Designing a minibinder against a Sphingomonadaceae host attachment protein

A glutamate stands on a helix of this host attachment protein from Sphingomonadaceae, a charged side chain beside a stretch of tyrosines, leucines and alanines. Facing it is a 74-residue minibinder that meets the site with two helices. All structures and verdicts on binding here come from computed predictions, and none is measured.

Target sequence: MRLPHDCLILVADGRKMLLLRNEGTSDDPSLVVDYGLEQPNPADRDQKSDARDQRPTVGSPGQASTGEVDYHRQAEDDFAREAAAYLNALALRNALTRLIVIAPPRTLGELRRHYHREVSARLVVEIAKTMTGQPTNAIARFLVAQEEVG

Starting binder sequence: MNMTKEERKKFLQEQINIAADKFFAAMKLRWKLMGELANGDLDFAEQKAKLIKKLKKEEEELMKLMIELHDLAQ

This is the structural model for those sequences.
């Protein structure tokens, strides 16, 4: 896809957001970090991977996960809500022209629930991927390689 | 004192800008304090609670201004 000059790209997950701006042209994009934030999830220090915690391999799968998963989900949902609130404030300041969002499906869904209509009106595309660990030039190449949507 | 529709929109936009700037500053401070708590510095618990309460109020004010501007653009 083409990345217009001055478009914003949100790359987010449940604990990190990276707001990038294309300061280059559509033919030669150059993504620069406009704002970056990583917020520790309280349970993240006990987690060894992105997979569910399995401290004891004790019982039936899923039995213990209801309560523990709800706490992790709530922390990630709260972060997505706060990221959306930040974008809402940008849009209301007329500091948001075009928006591309790259995030896991759950983060995309939670963001959508909290977007103001001024953000939704500027949303070009959502891409269901985790790319918060990628360097900015890799993100730019990935976006350029994507097909135009709608 | 009669304001034109354009003057009212400009006035509301200025109020939104002020409220948004306060919200950005408070959000950055909230996120910084959460990082400090994770590092084991707990003396800020009362200040953190006050800041979370302030941030909630500032978000609500911004939401009210958004509704007013949207109603004006009707």
């Amino acid at each position: 896809m083409r990345l217009p000059h001055d478009c914003l790209i949100l790359v987010a997950d449940g604990r990190k957001m990276l707001l990038l701006r294309n300061e280059g042209t559509s033919d030669d994009p150059s993504l620069v970090v406009d704002y970056g934030l990583e917020q520790p999830n309280p349970a993240d220090r006990d987690q060894k991977s992105d997979a569910r915690d399995q401290r004891p391999t004790v019982g039936s799968p899923g039995q213990a996960s209801t309560g523990e998963v709800d706490y992790h989900r709530q922390a990630e949902d709260d972060f997505a809500r706060e990221a959306a609130a930040y974008l809402n404030a940008l849009a209301l300041r007329n500091a948001l022209t075009r928006l591309i969002v790259i995030a896991p499906p759950r983060t995309l869904g939670e963001l959508r629930r909290h977007y103001h209509r001024e953000v939704s009106a500027r949303l070009v595309v959502e891409i269901a991927k985790t790319m918060t660990g990628q360097p900015t030039n890799a993100i730019a190449r990935f976006l350029v390689a994507q097909e135009e949507v709608g | 004192m009669n304001m034109t529709k354009e003057e009212r929109k400009k006035f509301l936009q200025e109020q939104i800008n002020i409220a948004a700037d306060k919200f950005f500053a408070a959000m950055k401070l909230r996120w910084k304090l959460m990082g400090e708590l994770a590092n084991g510095d707990l003396d800020f618990a009362e200040q953190k609670a006050k800041l979370i309460k302030k941030l909630k109020k500032e978000e609500e004010e911004l939401m009210k201004l958004m509704i007013e501007l949207h109603d004006l653009a009707q």

Each trial makes substitutions in the working design, meaning the best binder so far, and is judged against it.

1. What does D21E/F23V do, given that binder D21 forms a salt bridge with target R93 and binder F23 rests on target A85 and A89? The modelled interface deteriorates sharply. No reliable pose emerges, so contacts cannot show whether the longer acid or the smaller hydrophobic side chain is responsible.

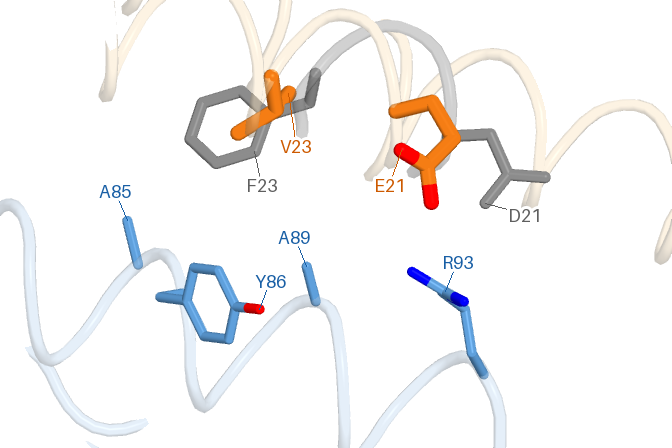
D21E/F23V near target A85, Y86, A89 and R93, with old side chains gray, new ones orange and target residues blue. These views use one predicted model apiece and draw its polar contacts as dashes; a bond that most other predictions lack is treated as absent in the text.

2. Binder M27 touches target E82, while binder L69 has no steady partner. How does M27F/L69K fare? The modelled interface improves greatly, and both substitutions are kept. F27 lies against target Y35, L37, E82 and Y86, whereas K69 only grazes target L92 and N94. A ring settling among tyrosines and a leucine is the likelier explanation, though this trial does not separate the two changes.

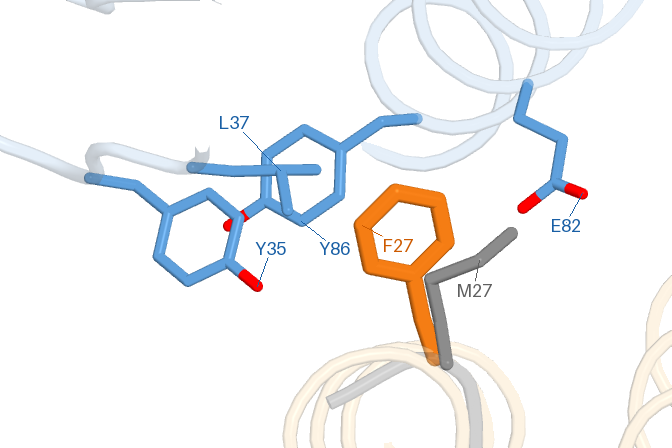
M27F among target Y35, L37, E82 and Y86.

3. What follows from N39W/E59W, when binder N39 makes no lasting contact and binder E59 pairs with target R81? The result is a large deterioration of the modelled interface. W39 finds no partner, W59 trades the salt bridge for contact with target N88, and binder F23 leaves target Y86. Either tryptophan, or their combination, could be at fault.

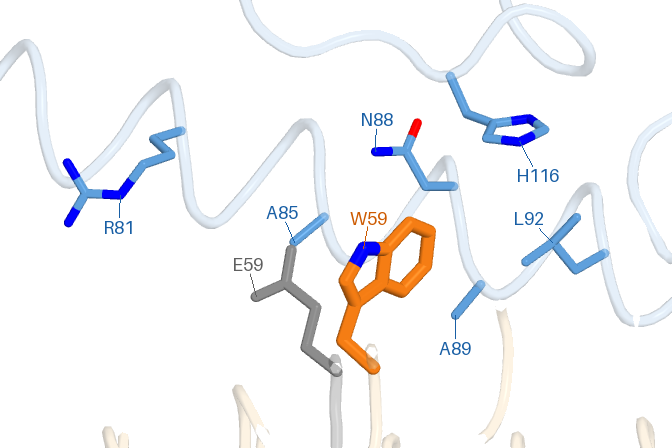
E59W with target R81, A85, N88, A89, L92 and H116.

4. On the second helix, binder K64 has no steady contact and H70 brushes target R117. Does K64A/H70N matter? The modelled interface improves, and the pair joins the working design. A64 remains free and N70 still only brushes R117. Elsewhere, binder M63 gains target L92 and binder M66 moves from target H116 to E118, so the benefit may come indirectly from the helix settling differently.

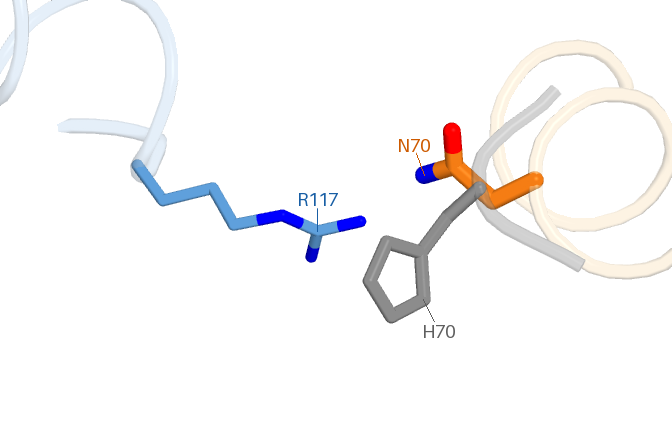
H70N beside target R117.

5. Binder F27 contacts target Y35, L37, E82 and Y86, and binder W31 lies against target L37, Q39 and F79 while touching and hydrogen bonding to E82. What comes of F27M/W31Y? The modelled interface deteriorates. Y31 preserves the tryptophan's contacts, but M27 does not reach target Y35 and binder F23 loses target Y86, which tentatively implicates the missing ring at position 27.

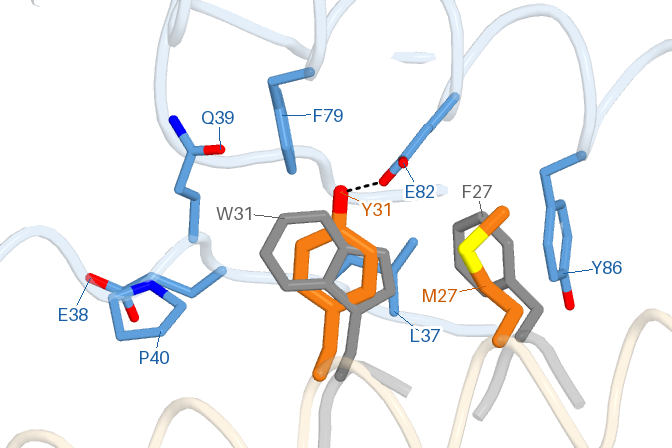
F27M/W31Y with target L37, Q39, F79, E82 and Y86.

6. How does F23M turn out, replacing a binder ring that covers target A85, Y86 and A89? This lone change makes the modelled interface deteriorate severely. M23 merely skims the alanines, and binder F27, K28 and W31 lose target L37, Y35 and Q39, respectively. Alanines offer a shallow surface, which a broad, rigid ring probably covers better than a flexible chain.

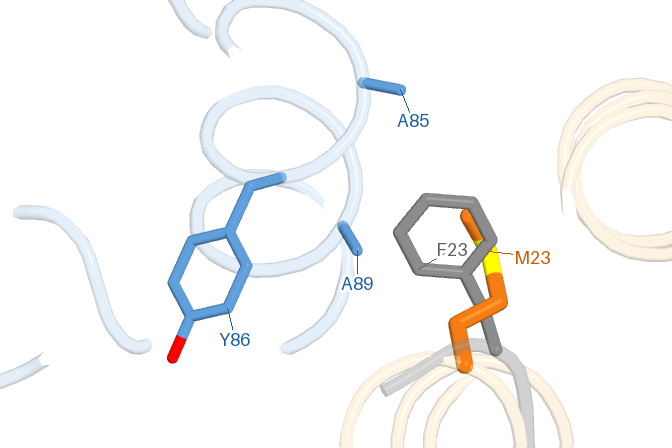
F23M over target A85, Y86 and A89.

7. Binder I16 leans on target L92, and binder L55 lightly touches target E82. What is the effect of I16Y/L55S? The modelled interface deteriorates badly, and the binder cannot be placed with confidence. Tyrosine might crowd L92, or serine might weaken the binder's own packing, but there are no contacts to decide the matter.

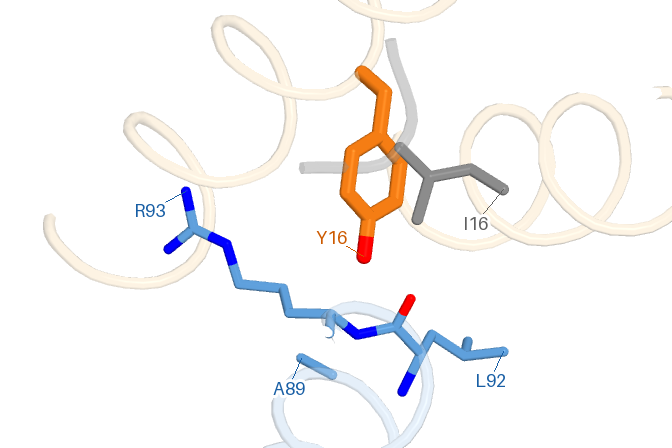
I16Y near target A89, L92 and R93.

8. What happens with W31L, where the binder's tryptophan meets target L37, Q39, F79 and E82? A steep deterioration of the modelled interface follows. L31 touches target Y35 and L37 but gives up Q39, F79 and the hydrogen bond to E82. Hydrophobic character alone seems insufficient here, since leucine lacks both the reach and the hydrogen bond donor of tryptophan.

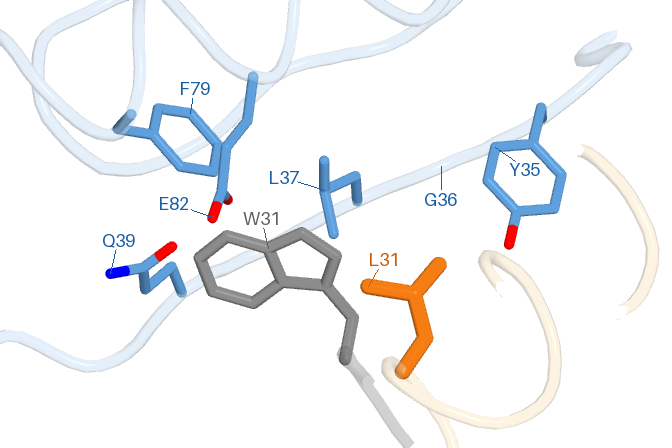
W31L with target Y35, L37, Q39, F79 and E82.

9. Binder K28 lies along target Y35. Does K28R shift the balance? The modelled interface stays about the same, and the working design retains lysine. R28 touches Y35 only faintly, while binder M63 picks up target N88. Either long, positively charged side chain appears acceptable.

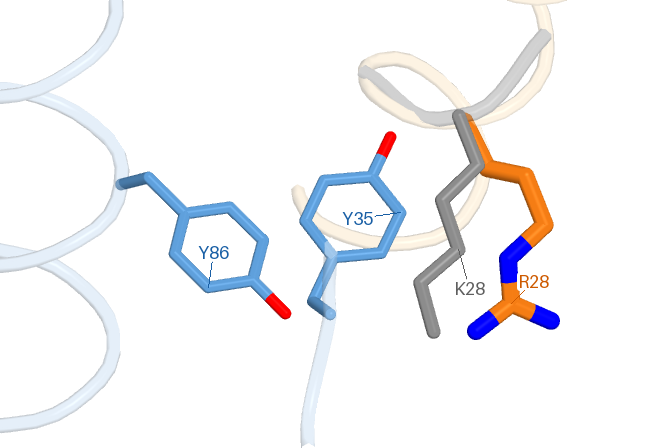
K28R beside target Y35 and Y86.

10. With binder K28 on target Y35 and binder R30 in a salt bridge with target E82, what does K28E/R30Y bring? The modelled interface deteriorates. Neither new residue holds a steady contact, and binder W31 loses its hydrogen bond to E82. Leaving that carboxylate without these partners is a plausible cost, though the loss at Y35 may also count.

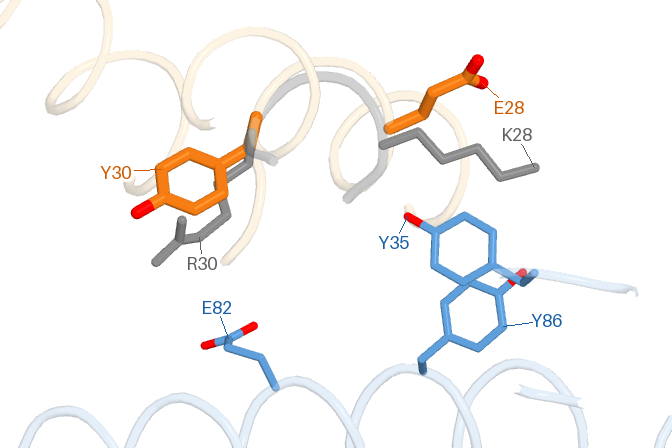
K28E/R30Y with target Y35, E82 and Y86.

11. Binder F23 spans target A85, Y86 and A89, and binder G35 just reaches target P40. Where does F23L/G35Y lead? It leads to a heavily deteriorated modelled interface. L23 scarcely meets A89, the new tyrosine has no stable partner, and binder W31 loses target Q39 and F79. The resemblance to F23M suggests a need for the ring, although G35Y may contribute.

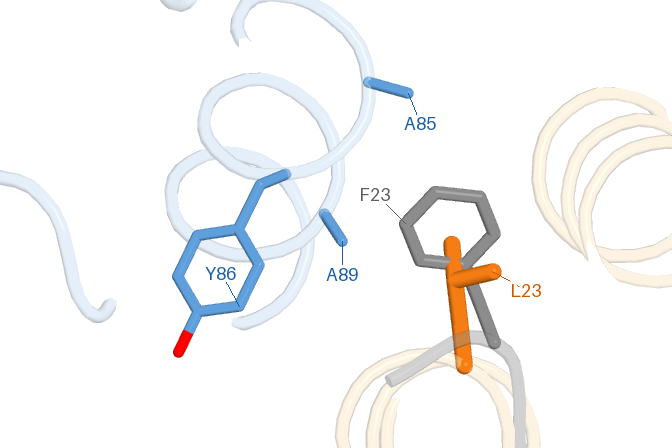
F23L over target A85, Y86 and A89.

12. What about F24W/M66F, when binder F24 sits against target Y86, A89 and L90, and binder M66 against target L92 and E118? The modelled interface deteriorates drastically, leaving no trustworthy pose. Both replacements add bulk where packing already exists, so crowding is a reasonable but unconfirmed explanation.

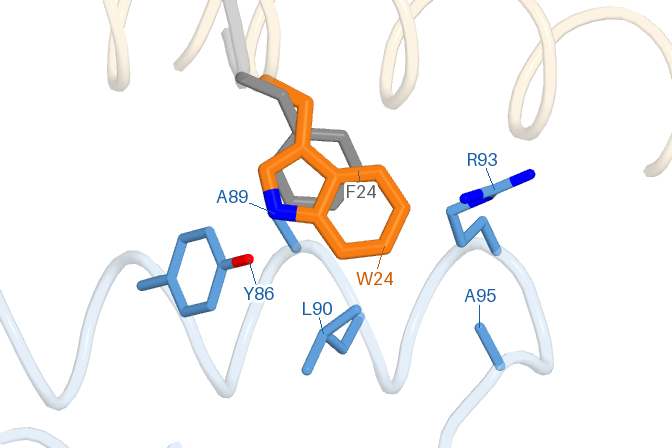
F24W among target Y86, A89, L90, R93 and A95.

13. Binder R30 pairs with target E82, and binder L62 contacts target A89 and L92. How does the design respond to R30H/L62G? Its modelled interface deteriorates. H30 and G62 keep only marginal contact with E82 and L92, respectively, and binder W31 loses its hydrogen bond. Histidine is shorter than arginine and mostly neutral, while glycine removes packing and tends to destabilize helices, so both could matter.

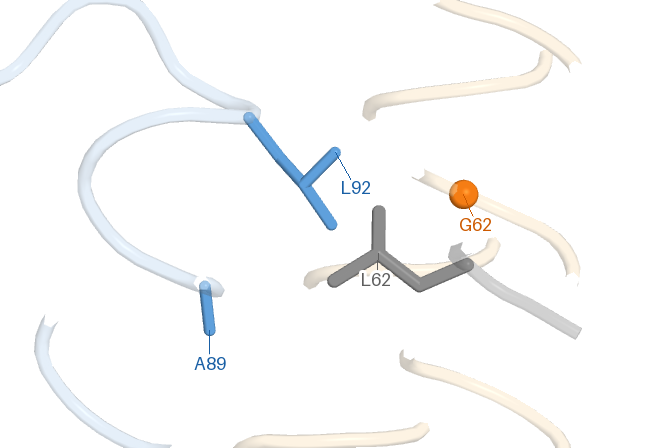
L62G near target A89 and L92.

14. Binder N17 rests on target R93, and binder F27 sits among target Y35, L37, E82 and Y86. What results from N17D/F27Y? The modelled interface deteriorates greatly. D17 hardly reaches R93. Y27 keeps the ring's partners and hydrogen bonds to the backbone of E82, but binder W31 loses its own bond to that residue. The added hydroxyl may disturb its neighbours, though its effect cannot be separated from that of N17D.

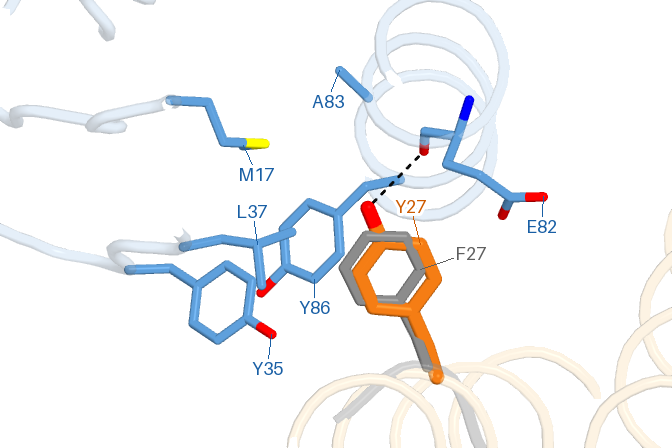
F27Y with target M17, Y35, L37, E82, A83 and Y86.

15. Binder R30 both lies against target E82 and forms a salt bridge with it. What does R30K do? It leaves the modelled interface essentially unchanged, so arginine stays. K30 maintains the salt bridge without the packing. Alongside the tyrosine and histidine trials, this suggests that positive charge is the useful feature here.

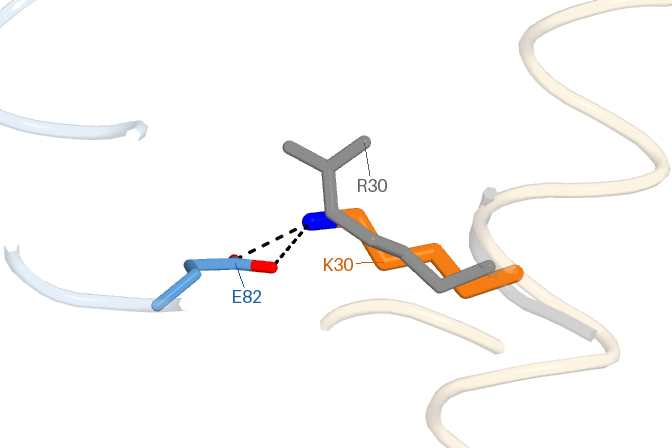
R30K beside target E82.

16. How does W31Y fare alone, replacing the binder ring that meets target L37, Q39, F79 and E82? The modelled interface holds about level, and tryptophan is retained. Y31 misses Q39 but keeps the others, including the hydrogen bond to E82. An aromatic donor apparently suffices, which points to F27M as the main liability in trial 5.

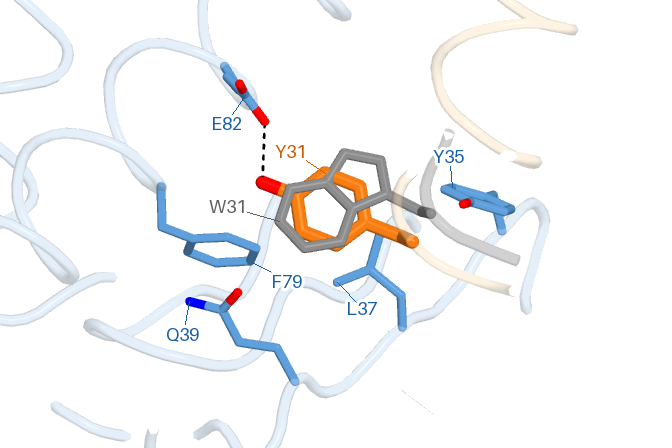
W31Y with target Y35, L37, Q39, F79 and E82.

17. Binder F27 touches target E82 as well as Y35, L37 and Y86. What is the consequence of F27R? The modelled interface deteriorates sharply. R27 forms a salt bridge with E82 and keeps the tyrosines but loses L37, while binder W31 comes away from target L37, Q39 and F79. The new charge pair seems a poor exchange for that packing.

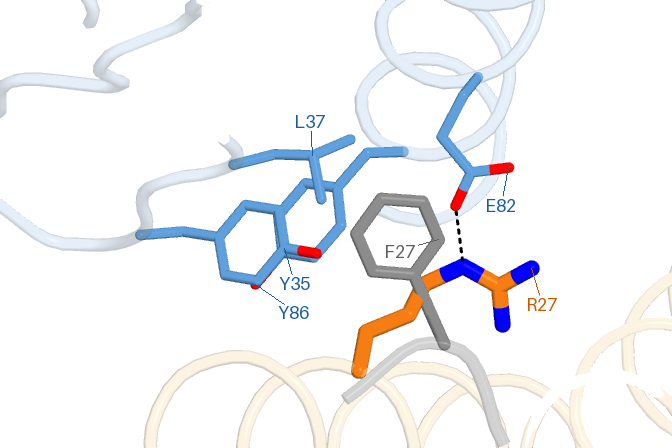
F27R among target Y35, L37, E82 and Y86.

18. Binder E59 now only grazes target A85. What does E59W do by itself? A large improvement in the modelled interface brings it into the working design. W59 lies against target E82 and A85, and binder Q13 regains a hydrogen bond to target N94, although binder L62 loses its contacts and binder K56 nears the similarly charged target R81. The broad ring probably covers surface that glutamate leaves open. Trial 3 includes N39W and lacks K64A/H70N, and either difference could explain its opposite outcome.

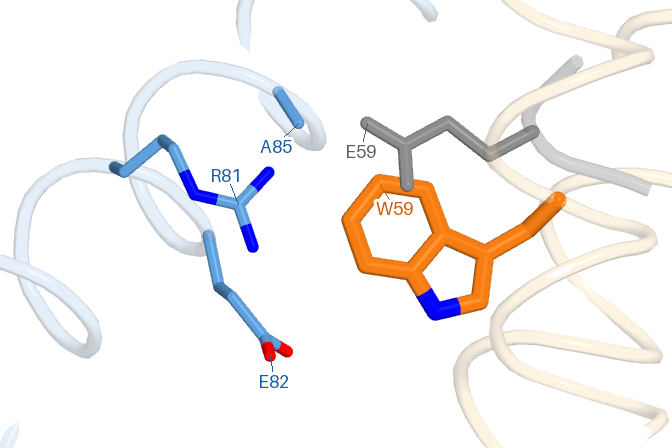
E59W near target R81, E82 and A85, with the old binder laid onto the new pose.

19. Binder F27 contacts target Y35, L37, E82 and Y86, next to binder W31 on target L37, Q39, F79 and E82. How does F27W/W31F play out? The modelled interface deteriorates severely, and no dependable pose remains to explain why. Tryptophan may be too large at position 27, and phenylalanine at 31 cannot donate a hydrogen bond to E82.

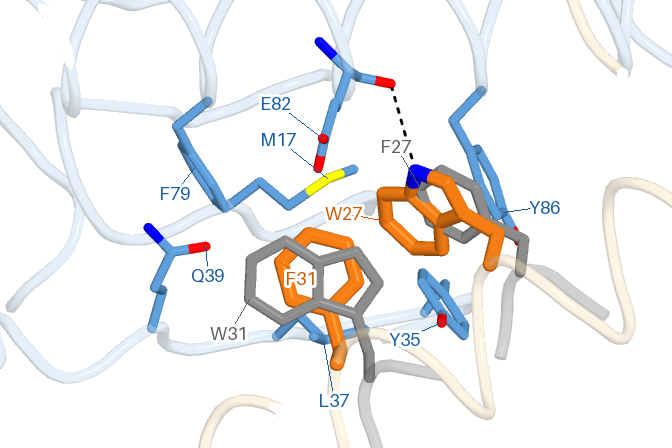
F27W/W31F with target M17, Y35, L37, Q39, F79, E82 and Y86.

The best design overall carries M27F/E59W/K64A/L69K/H70N. Its modelled interface is confidently predicted and greatly improved over the start.

Final binder sequence: MNMTKEERKKFLQEQINIAADKFFAAFKLRWKLMGELANGDLDFAEQKAKLIKKLKKEWEELMALMIEKNDLAQ

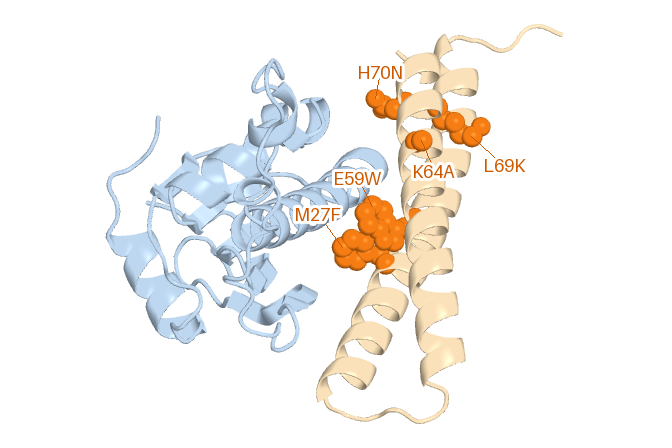
The whole final complex, with the target pale blue, the binder pale orange and side chains that differ from the start as orange spheres.

Against this target, the predictions favor a row of aromatic side chains on the binder's first helix. F23 covers target A85, Y86 and A89, F24 meets target Y86, A89 and L90, and F27 fits among target Y35, L37, E82 and Y86. Binder position 31 suits an aromatic hydrogen bond donor, tryptophan or tyrosine, and position 30 a positive charge, arginine or lysine, both engaging target E82. Binder I16 on target L92 and the salt bridge from binder D21 to target R93 extend this face, though neither is tested alone.

On the second helix, the predictions favor tryptophan at binder position 59, against target E82 and A85. A64 and N70 are supported only as a pair, and K69 only alongside F27. The clearest things to avoid are methionine at 23, arginine or methionine at 27, and leucine at 31. Paired substitutions also caution against other nonaromatic residues at 23, larger rings at 24 or 27, and losing the charge at 30. In these models, a new salt bridge or hydrogen bond does not appear to make up for disturbed aromatic packing.